# Fitting an antibody to the Pan1 EH domain

This site poses a mixed chemical problem. Its helices expose tryptophan, isoleucine and leucine beside serines and charged lysines, so a binder has to cover greasy surface without stranding polar groups away from water. The target is an EH domain of the actin cytoskeleton-regulatory complex protein Pan1 from Aspergillus clavatus, and the binder is an antibody Fv.

Target sequence: DQAKFEQLFKSAVGDSQTIDGGKAKELLLRSRLPGSELSKIWILSDTTKSGQLFFPEFALAMYLCNLRITGRELPPSLPEKIKNEVSSM

Starting binder: VH: EVQLVESGGGLVQPGGSLRLSCAASGFTLSLYVVHWVRQAPGKGLEWVASIFTPLDIAYYADSVKGRFTISADTSKNTAYLQMNSLRAEDTAVYYCARGGDNDDSALAFAYWGQGTLVTVSS VL: DIQMTQSPSSLSASVGDRVTITCRASQSISSYLAWYQQKPGKAPKLLIYSASSLQSGVPSRFSGSRSGTDFTLTISSLQPEDFATYYCQQNYGDVWTFGQGTKVEIK

This is the structural model for those sequences.
């Protein structure tokens, strides 16, 4: 699943190191998840609280979308280990 | 300290328009989901609209869809509710509210303003 | 739209009583459910979010639970300051709705 998210991210942003909200929105809307779920996914994924997603954070957002698409529940918050791994990448 | 201050309420005739403002302080508005909730006199709470600016997503109750527009000006740290084609049933105290501090309270209404009264009457 | 059917509409109770208020969602909403307390002339106050998580500063006598589409707010030992109106609210999907409220009055 990580490999699929990395491939999707690279196809969306090319050489860029970040993805802006408009581009990220377009990709997240393809999931057809409700807006409330997408907002929560973004909030969970924005581990730096910057208002935009860096590459590792976007990969996390796509992973969380996939959890929901496949019928699994979102975590209420991220484990600190995951937060540290995402923000350090 | 987190504060939300609503303004712009008043008396308006049916079919008229008003724009409500929600001035935020003590936090960056664009990092949170921001809501409008209303309460008609003697009645319960009714969610009206929400906005999450990073995704440019706005959500509306069916009762206001097409007539109301929620927006935000992040440079002024202020959310707005443009209310058009007002009806008598839109008479209510309008509250602005913000999501919680934790990821799992992000969609809840954790902080509230004092409310602003909108009266729609001929 | 997702309907939230809250019951009862009102109840009378004595200080020290265990009080239970329920909301039923018309479809699955996962744990996207919050509970609010409102006193006359005041803005509402968040009590419970994510169905069962207690908001900071809220006394531990308040608790929330979920069973499928049925959600419960419990006050384990009612206090004088708990006489108020309580609302559930779902924030699932693109349309969010409140229950009609439950007024808790002193007996």
């Amino acid at each position: 699943d990580q490999a699929k998210f990395e491939q999707l991210f690279k196809s969306a942003v090319g050489d860029s190191q970040t993805i802006d909200g408009g581009k990220a929105k377009e990709l997240l809307l393809r999931s057809r998840l409700p807006g409330s779920e997408l907002s929560k996914i973004w909030i969970l994924s924005d581990t730096t609280k910057s208002g935009q997603l860096f590459f590792p954070e976007f990969a996390l957002a796509m992973y969380l979308c996939n959890l929901r698409i496949t019928g699994r529940e979102l975590p209420p918050s991220l484990p600190e280990k995951i937060k540290n791994e995402v923000s350090s990448m | 300290e987190v504060q939300l201050v609503e303004s712009g309420g008043g008396l308006v005739q049916p079919g008229g328009s008003l724009r409500l403002s929600c001035a935020a302080s003590g936090f960056t508005l664009s990092l949170y989901v921001v809501h409008w909730v209303r309460q008609a006199p003697g009645k319960g709470l009714e969610w009206v609209a929400s906005i999450f600016t990073p995704l440019d997503i706005a959500y509306y109750a069916d009762s206001v869809k097409g007539r109301f527009t929620i927006s935000a000006d992040t440079s002024k740290n202020t959310a707005y509710l443009q209310m058009n084609s007002l009806r008598a049933e839109d008479t209510a105290v309008y509250y602005c509210a913000r999501g919680g501090d934790n990821d799992d309270s992000a969609l809840a209404f954790a902080y509230w303003g004092q409310g602003t009264l909108v009266t729609v009457s001929s | 739209d997702i309907q939230m059917t809250q019951s009862p509409s009102s109840l009378s109770a004595s200080v020290g009583d265990r009080v239970t208020i329920t909301c039923r969602a018309s479809q699955s909403i996962s744990s996207y459910l919050a509970w609010y307390q409102q006193k006359p002339g005041k803005a509402p106050k968040l009590l419970i979010y994510s169905a069962s998580s207690l908001q900071s500063g809220v006394p531990s006598r308040f608790s929330g639970s979920r069973s499928g589409t049925d959600f419960t707010l419990t006050i384990s030992s009612l206090q004088p300051e708990d006489f108020a109106t309580y609302y559930c609210q779902q924030n699932y999907g693109d349309v969010w709705t409140f229950g009609q409220g439950t007024k808790v009055e002193i007996k």

All structures and binding outcomes here come from computation rather than measurement. H: and L: mark the binder's heavy and light chains, and unprefixed residues belong to the target. Numbering is sequential along each chain. Each candidate is compared with the parent sequence, the best design so far.

## The helical face and its flanking loops

Q: H:F52 rests against S39, W42 and I43, L:Y32 grazes E37, K40 and L74, and L:D94 hydrogen-bonds to the G35 backbone. Is predicted binding diminished in the candidate carrying H:F52I, L:Y32G and L:D94E?

A: Yes, greatly diminished, and no reliable pose emerges. Losing the aromatic ring beside W42 may contribute, but the mutations cannot be separated.

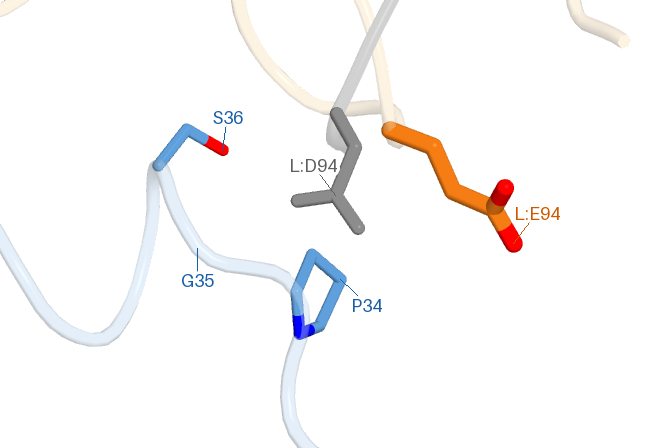
L:D94E near P34, G35 and S36, with the old side chain gray, the new one orange and target residues blue. The close-ups each come from a single predicted structure, whose polar contacts are dashed; the description keeps to bonds found in a majority of the models.

Q: H:L31 skims K49 and G51, H:P54 meets W42, and H:L55 contacts K25, L38 and W42. H:D103 touches L44 and S77 and forms a salt bridge with K49. What verdict would you give H:L31W, H:P54I, H:L55M and H:D103L?

A: Unfavourable; predicted binding goes down sharply. The complex is too uncertain to read, though removing an acid near lysine is one plausible cost.

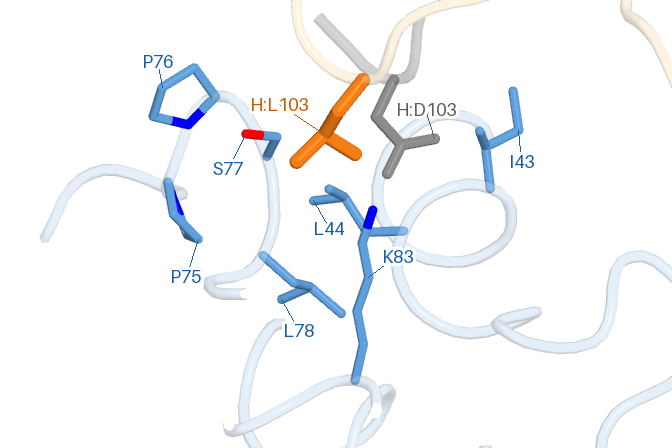
H:D103L beside L44, P76 and S77.

Q: H:D56 and L:G93 hydrogen-bond through their backbones to K25 and S36 respectively, while L:D94 bonds to G35. Do H:D56L, L:G93N and L:D94Y tend to improve or spoil binding?

A: They are predicted to spoil it badly, leaving no dependable placement. Trading acids for bulky neutral groups may suit these polar edges poorly.

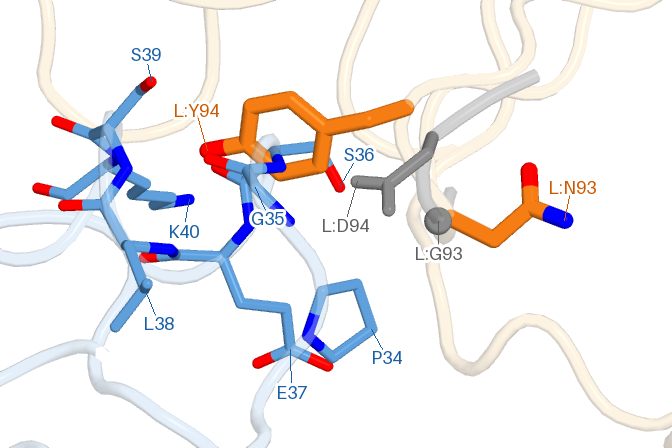
L:D94Y and L:G93N near G35, S36 and E37.

Q: H:P54 and H:L55 lie against W42, the leucine also meeting K25 and L38. H:D104 shares a backbone hydrogen bond with P76, and L:Y32 brushes E37, K40 and L74. How do H:P54A, H:L55F, H:D104Y and L:Y32M change binding?

A: They leave predicted binding about as is, and the parent sequence stays. H:F55 keeps leucine's contacts and adds S39, H:Y104 spreads over L44 and P75 through L78, and L:M32 meets L74. However, H:A54 leaves W42 and H:D56 loses its K25 bond, so gains and losses may cancel.

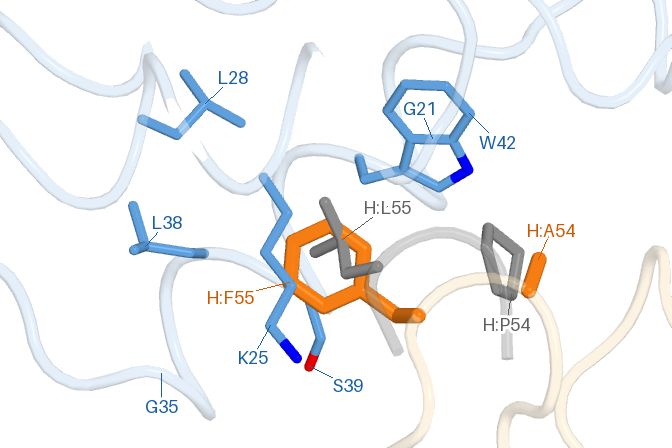
H:L55F and H:P54A around K25, L38 and W42.

Q: H:F52 covers S39, W42 and I43, while H:D104 bonds to P76 and L:D94 to G35. Is binding diminished with H:F52Y, H:D104Q and L:D94N?

A: Yes, modelled binding is much diminished, with no trustworthy pose. These mutations look conservative, but they remove negative charge and add a hydroxyl near nonpolar surface, either of which could be costly.

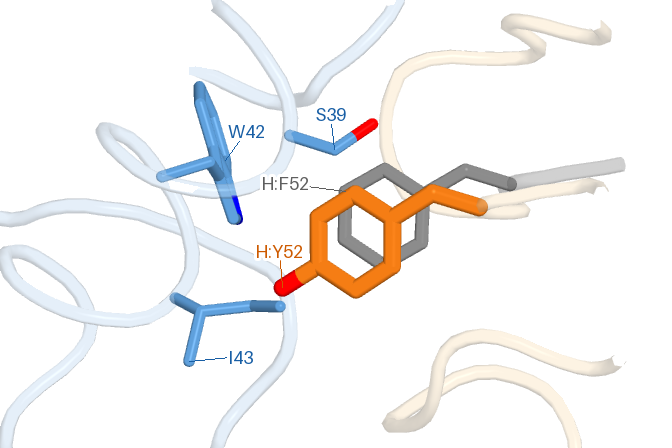
H:F52Y beside S39, W42 and I43.

Q: H:L55 contacts K25, L38 and W42. H:Y59 lies over G35 and S36, hydrogen-bonding to G35 and S39, and the L:G93 backbone bonds to S36. What is your verdict on H:L55Y, H:Y59D and L:G93H?

A: Unfavourable; computed binding falls steeply and the arrangement is unresolved. Aspartate probably cannot reproduce tyrosine's combination of a flat ring and a far-reaching hydroxyl.

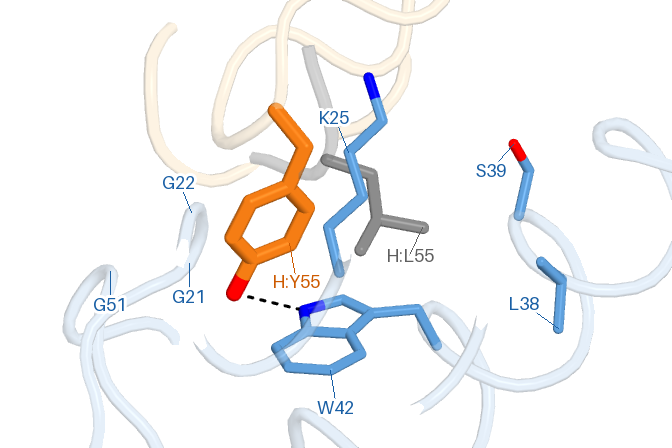
H:L55Y near K25, L38 and W42.

Q: H:L31 grazes K49 and G51, H:L55 meets K25, L38 and W42, and H:D103 touches L44 and S77 while pairing with K49. Would H:L31N, H:L55V and H:D103V improve or spoil binding?

A: They are expected to spoil it severely. No credible complex shows why, but valine shortens the reach of H:55 and removes the charge at H:103.

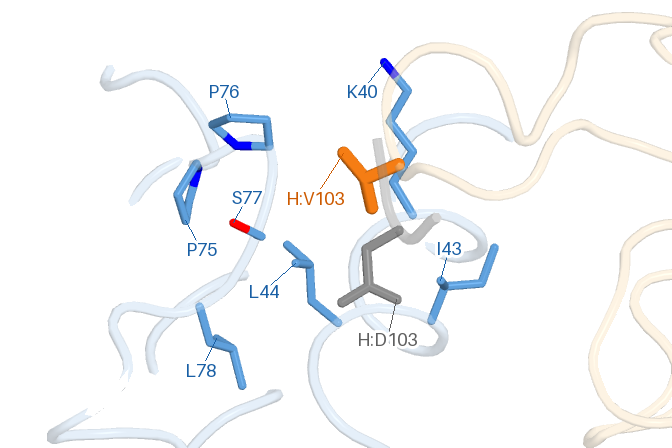
H:D103V near K40, L44 and S77.

Q: H:L55 leans on K25, L38 and W42, H:Y59 bonds to G35 and S39, H:D103 pairs with K49, and H:L107 touches S36. Briefly, how do H:L55F, H:Y59G, H:D103N and H:L107V change binding?

A: They erode predicted binding heavily, and the pose becomes uncertain. H:L55F is tolerated in an earlier combination, so suspicion falls more on the others, including the loss of the tyrosine side chain.

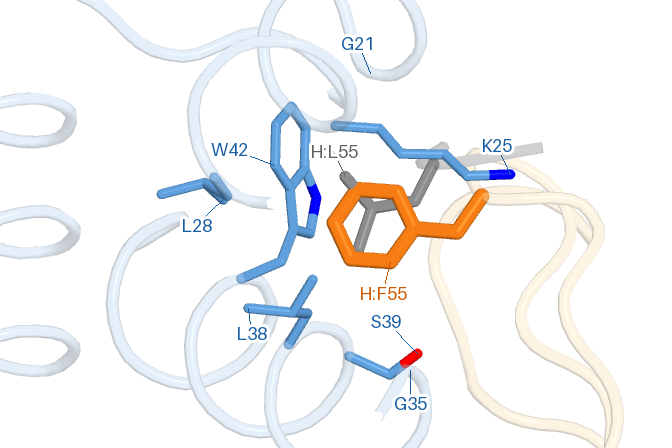
H:L55F beside L28, L38 and W42.

## CDR-H2 and CDR-L3

Q: H:P54 touches W42, and H:D104 bonds backbone to backbone with P76. L:G93 hydrogen-bonds to S36, which L:W96 also contacts. Is binding diminished with H:P54V, H:D104E, L:G93N and L:W96F?

A: No; predicted binding is enhanced, and this candidate becomes the parent sequence. H:V54, H:E104 and L:F96 keep their neighbours, although the backbone bonds to P76 and S36 disappear. H:L55 reaches L28, H:D56 forms a salt bridge with K25, and H:D103 exchanges its K49 bridge for a backbone bond to K40. The benefit may come from the loops settling differently.

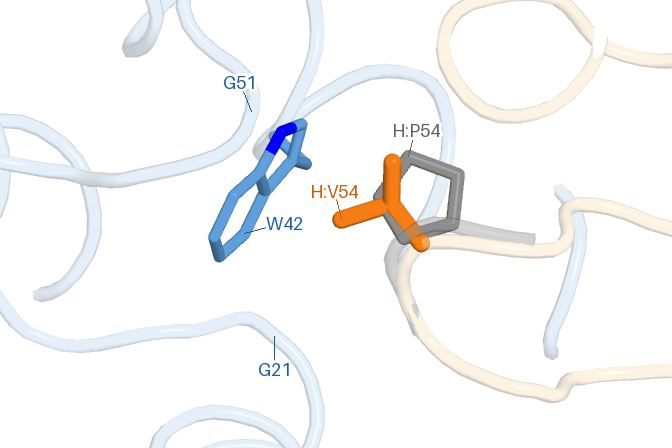
H:P54V near G21, W42 and G51.

Q: H:I57 sits against G35 and L38, while H:F109 and L:N91 make no lasting target contact. What verdict would you give H:I57L, H:F109M and L:N91G?

A: Favourable; modelled binding goes up, and all three are carried forward. H:L57 keeps only G35, H:M109 stays off the target, and L:G91 skims S36. H:Y59 recovers hydrogen bonds to G35 and S39, and L:D94 gains one to S36 as L:F96 loses contact there. The mutated residues' own contacts do not explain the gain, suggesting an indirect effect.

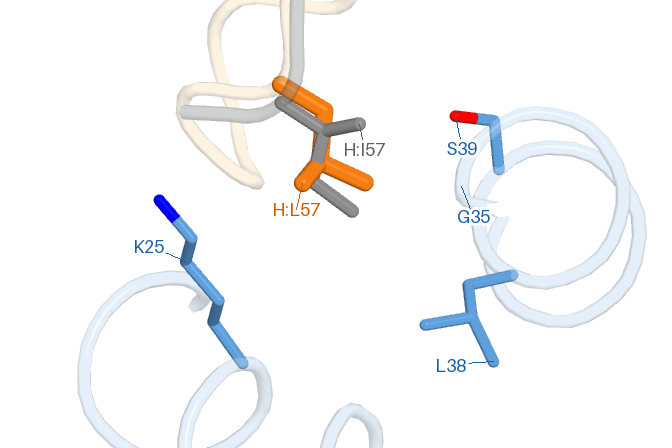
H:I57L beside G35 and L38.

Q: H:V33 brushes S39 and I43, H:L55 nestles among G21, K25, L28, L38 and W42, and L:Y92 grazes E37 and R68. Do H:V33Y, H:L55Y and L:Y92K tend to improve or spoil binding?

A: They spoil it badly in the prediction, with no settled pose. The tyrosines may crowd the helical face, though neither is tested alone.

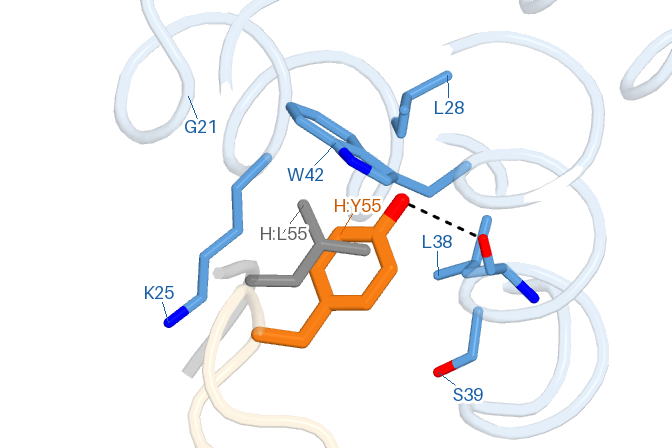
H:L55Y among K25, L28, L38 and W42.

Q: H:L55 occupies that same patch by L28 and W42. H:L107 and L:N93 lightly touch S36, the latter also P34. How do H:L55P, H:L107F and L:N93G change binding?

A: They erode computed binding severely, and the new contacts cannot be trusted. Proline may both bend the loop and cover less hydrophobic surface than leucine.

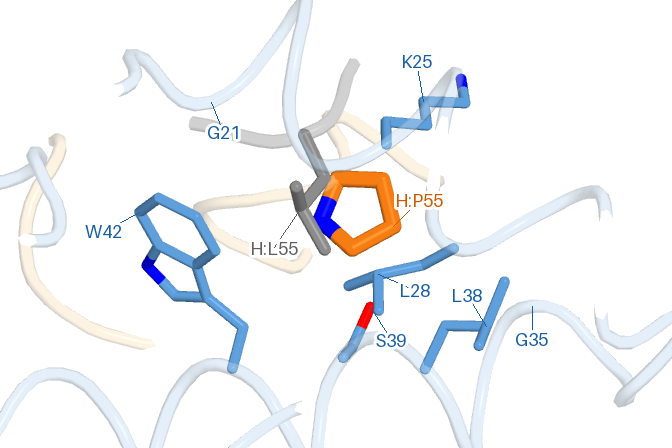
H:L55P near L28, L38 and W42.

## The surface around S39, W42 and I43

Q: H:F52 covers S39, W42 and I43, H:Y59 bonds to G35 and S39, and L:G91 and L:N93 skim S36. Is binding diminished with H:F52S, H:Y59D, L:G91Y and L:N93Y?

A: Yes, predicted binding is diminished. H:S52 only grazes S39, H:D59 bonds to the S36 backbone instead, and the H:D56 bridge to K25 disappears. L:Y93 meets E37 and H:D103 regains K49, but these gains apparently cannot replace the heavy chain's aromatic cover.

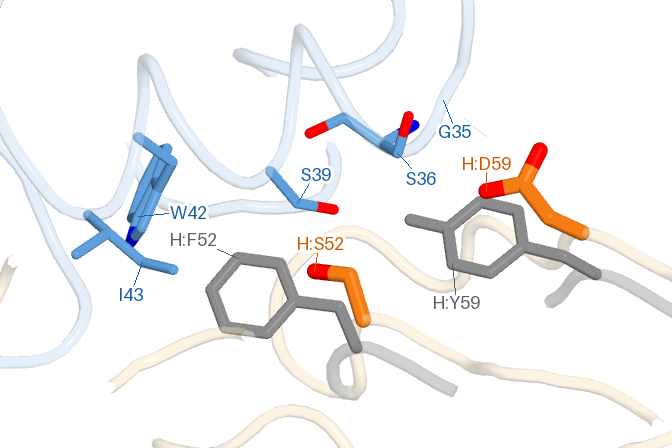
H:Y59D and H:F52S along G35, S36, S39, W42 and I43.

Q: H:L55 contacts G21, K25, L28, L38 and W42, H:L57 rests on G35, and L:Y32 brushes E37 and L74. What is your verdict on H:L55K, H:L57F and L:Y32H?

A: Unfavourable; expected binding drops a long way, without a convincing pose. One possible cause is a positive charge placed on greasy surface beside K25.

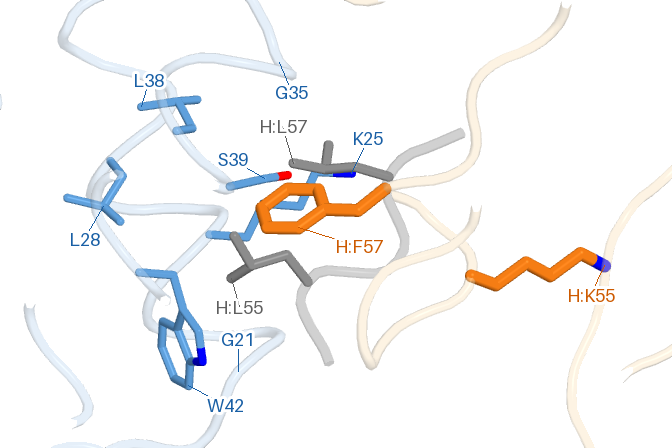
H:L57F and H:L55K near K25, G35, L38 and W42.

Q: H:L31 now lies against K49, H:V33 only skims S39 and I43, and L:V95 has no persistent target contact. Would H:L31N, H:V33I and L:V95P improve or spoil binding?

A: They are predicted to improve it, and all three are kept. H:I33 presses against S39 and I43, while H:N31 and L:P95 stay clear of the target. H:D103 regains its K49 bridge, H:E104 bonds to S77 and H:L107 meets K40, although some contacts lapse, including the H:Y59 bond to G35. Isoleucine's extra carbon may fill a gap and proline may stiffen CDR-L3, but their shares are unknown.

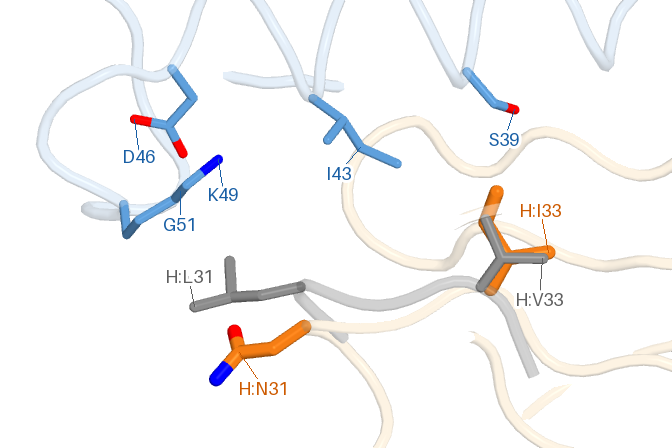
H:V33I and H:L31N near S39, I43 and K49.

## The whole interface

This last candidate is the best overall, with a confidently modelled interface and far better predicted binding than the start. It carries H:L31N, H:V33I, H:P54V, H:I57L, H:D104E, H:F109M, L:N91G, L:G93N, L:V95P and L:W96F.

Final binder: VH: EVQLVESGGGLVQPGGSLRLSCAASGFTLSNYIVHWVRQAPGKGLEWVASIFTVLDLAYYADSVKGRFTISADTSKNTAYLQMNSLRAEDTAVYYCARGGDNDESALAMAYWGQGTLVTVSS VL: DIQMTQSPSSLSASVGDRVTITCRASQSISSYLAWYQQKPGKAPKLLIYSASSLQSGVPSRFSGSRSGTDFTLTISSLQPEDFATYYCQQGYNDPFTFGQGTKVEIK

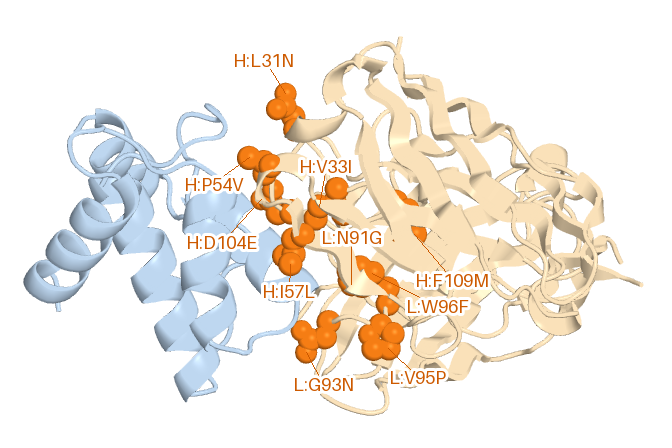
The final complex, with the target pale blue, the binder pale orange and side chains that differ from the start as orange spheres.

The predictions favour a closely fitted hydrophobic centre: phenylalanine at H:52 over W42 and I43, with aliphatic side chains at H:33, H:54 and H:55. Tyrosine at H:59 covers G35 and S36 while hydrogen-bonding to S39. Around the rim they favour acids, with H:D56 facing K25, H:D103 facing K49, H:E104 bonding to S77 and L:D94 bonding to G35 and S36.

Because every candidate combines mutations, the cautions are inferences. Every candidate that replaces H:F52, H:D56, H:Y59, H:D103 or L:D94 fares worse, and none that replaces H:L55 improves. The predictions therefore favour modest changes of shape around these positions, and argue against stripping the central rings, neutralising those acids, or putting charge, tyrosine or proline at H:55.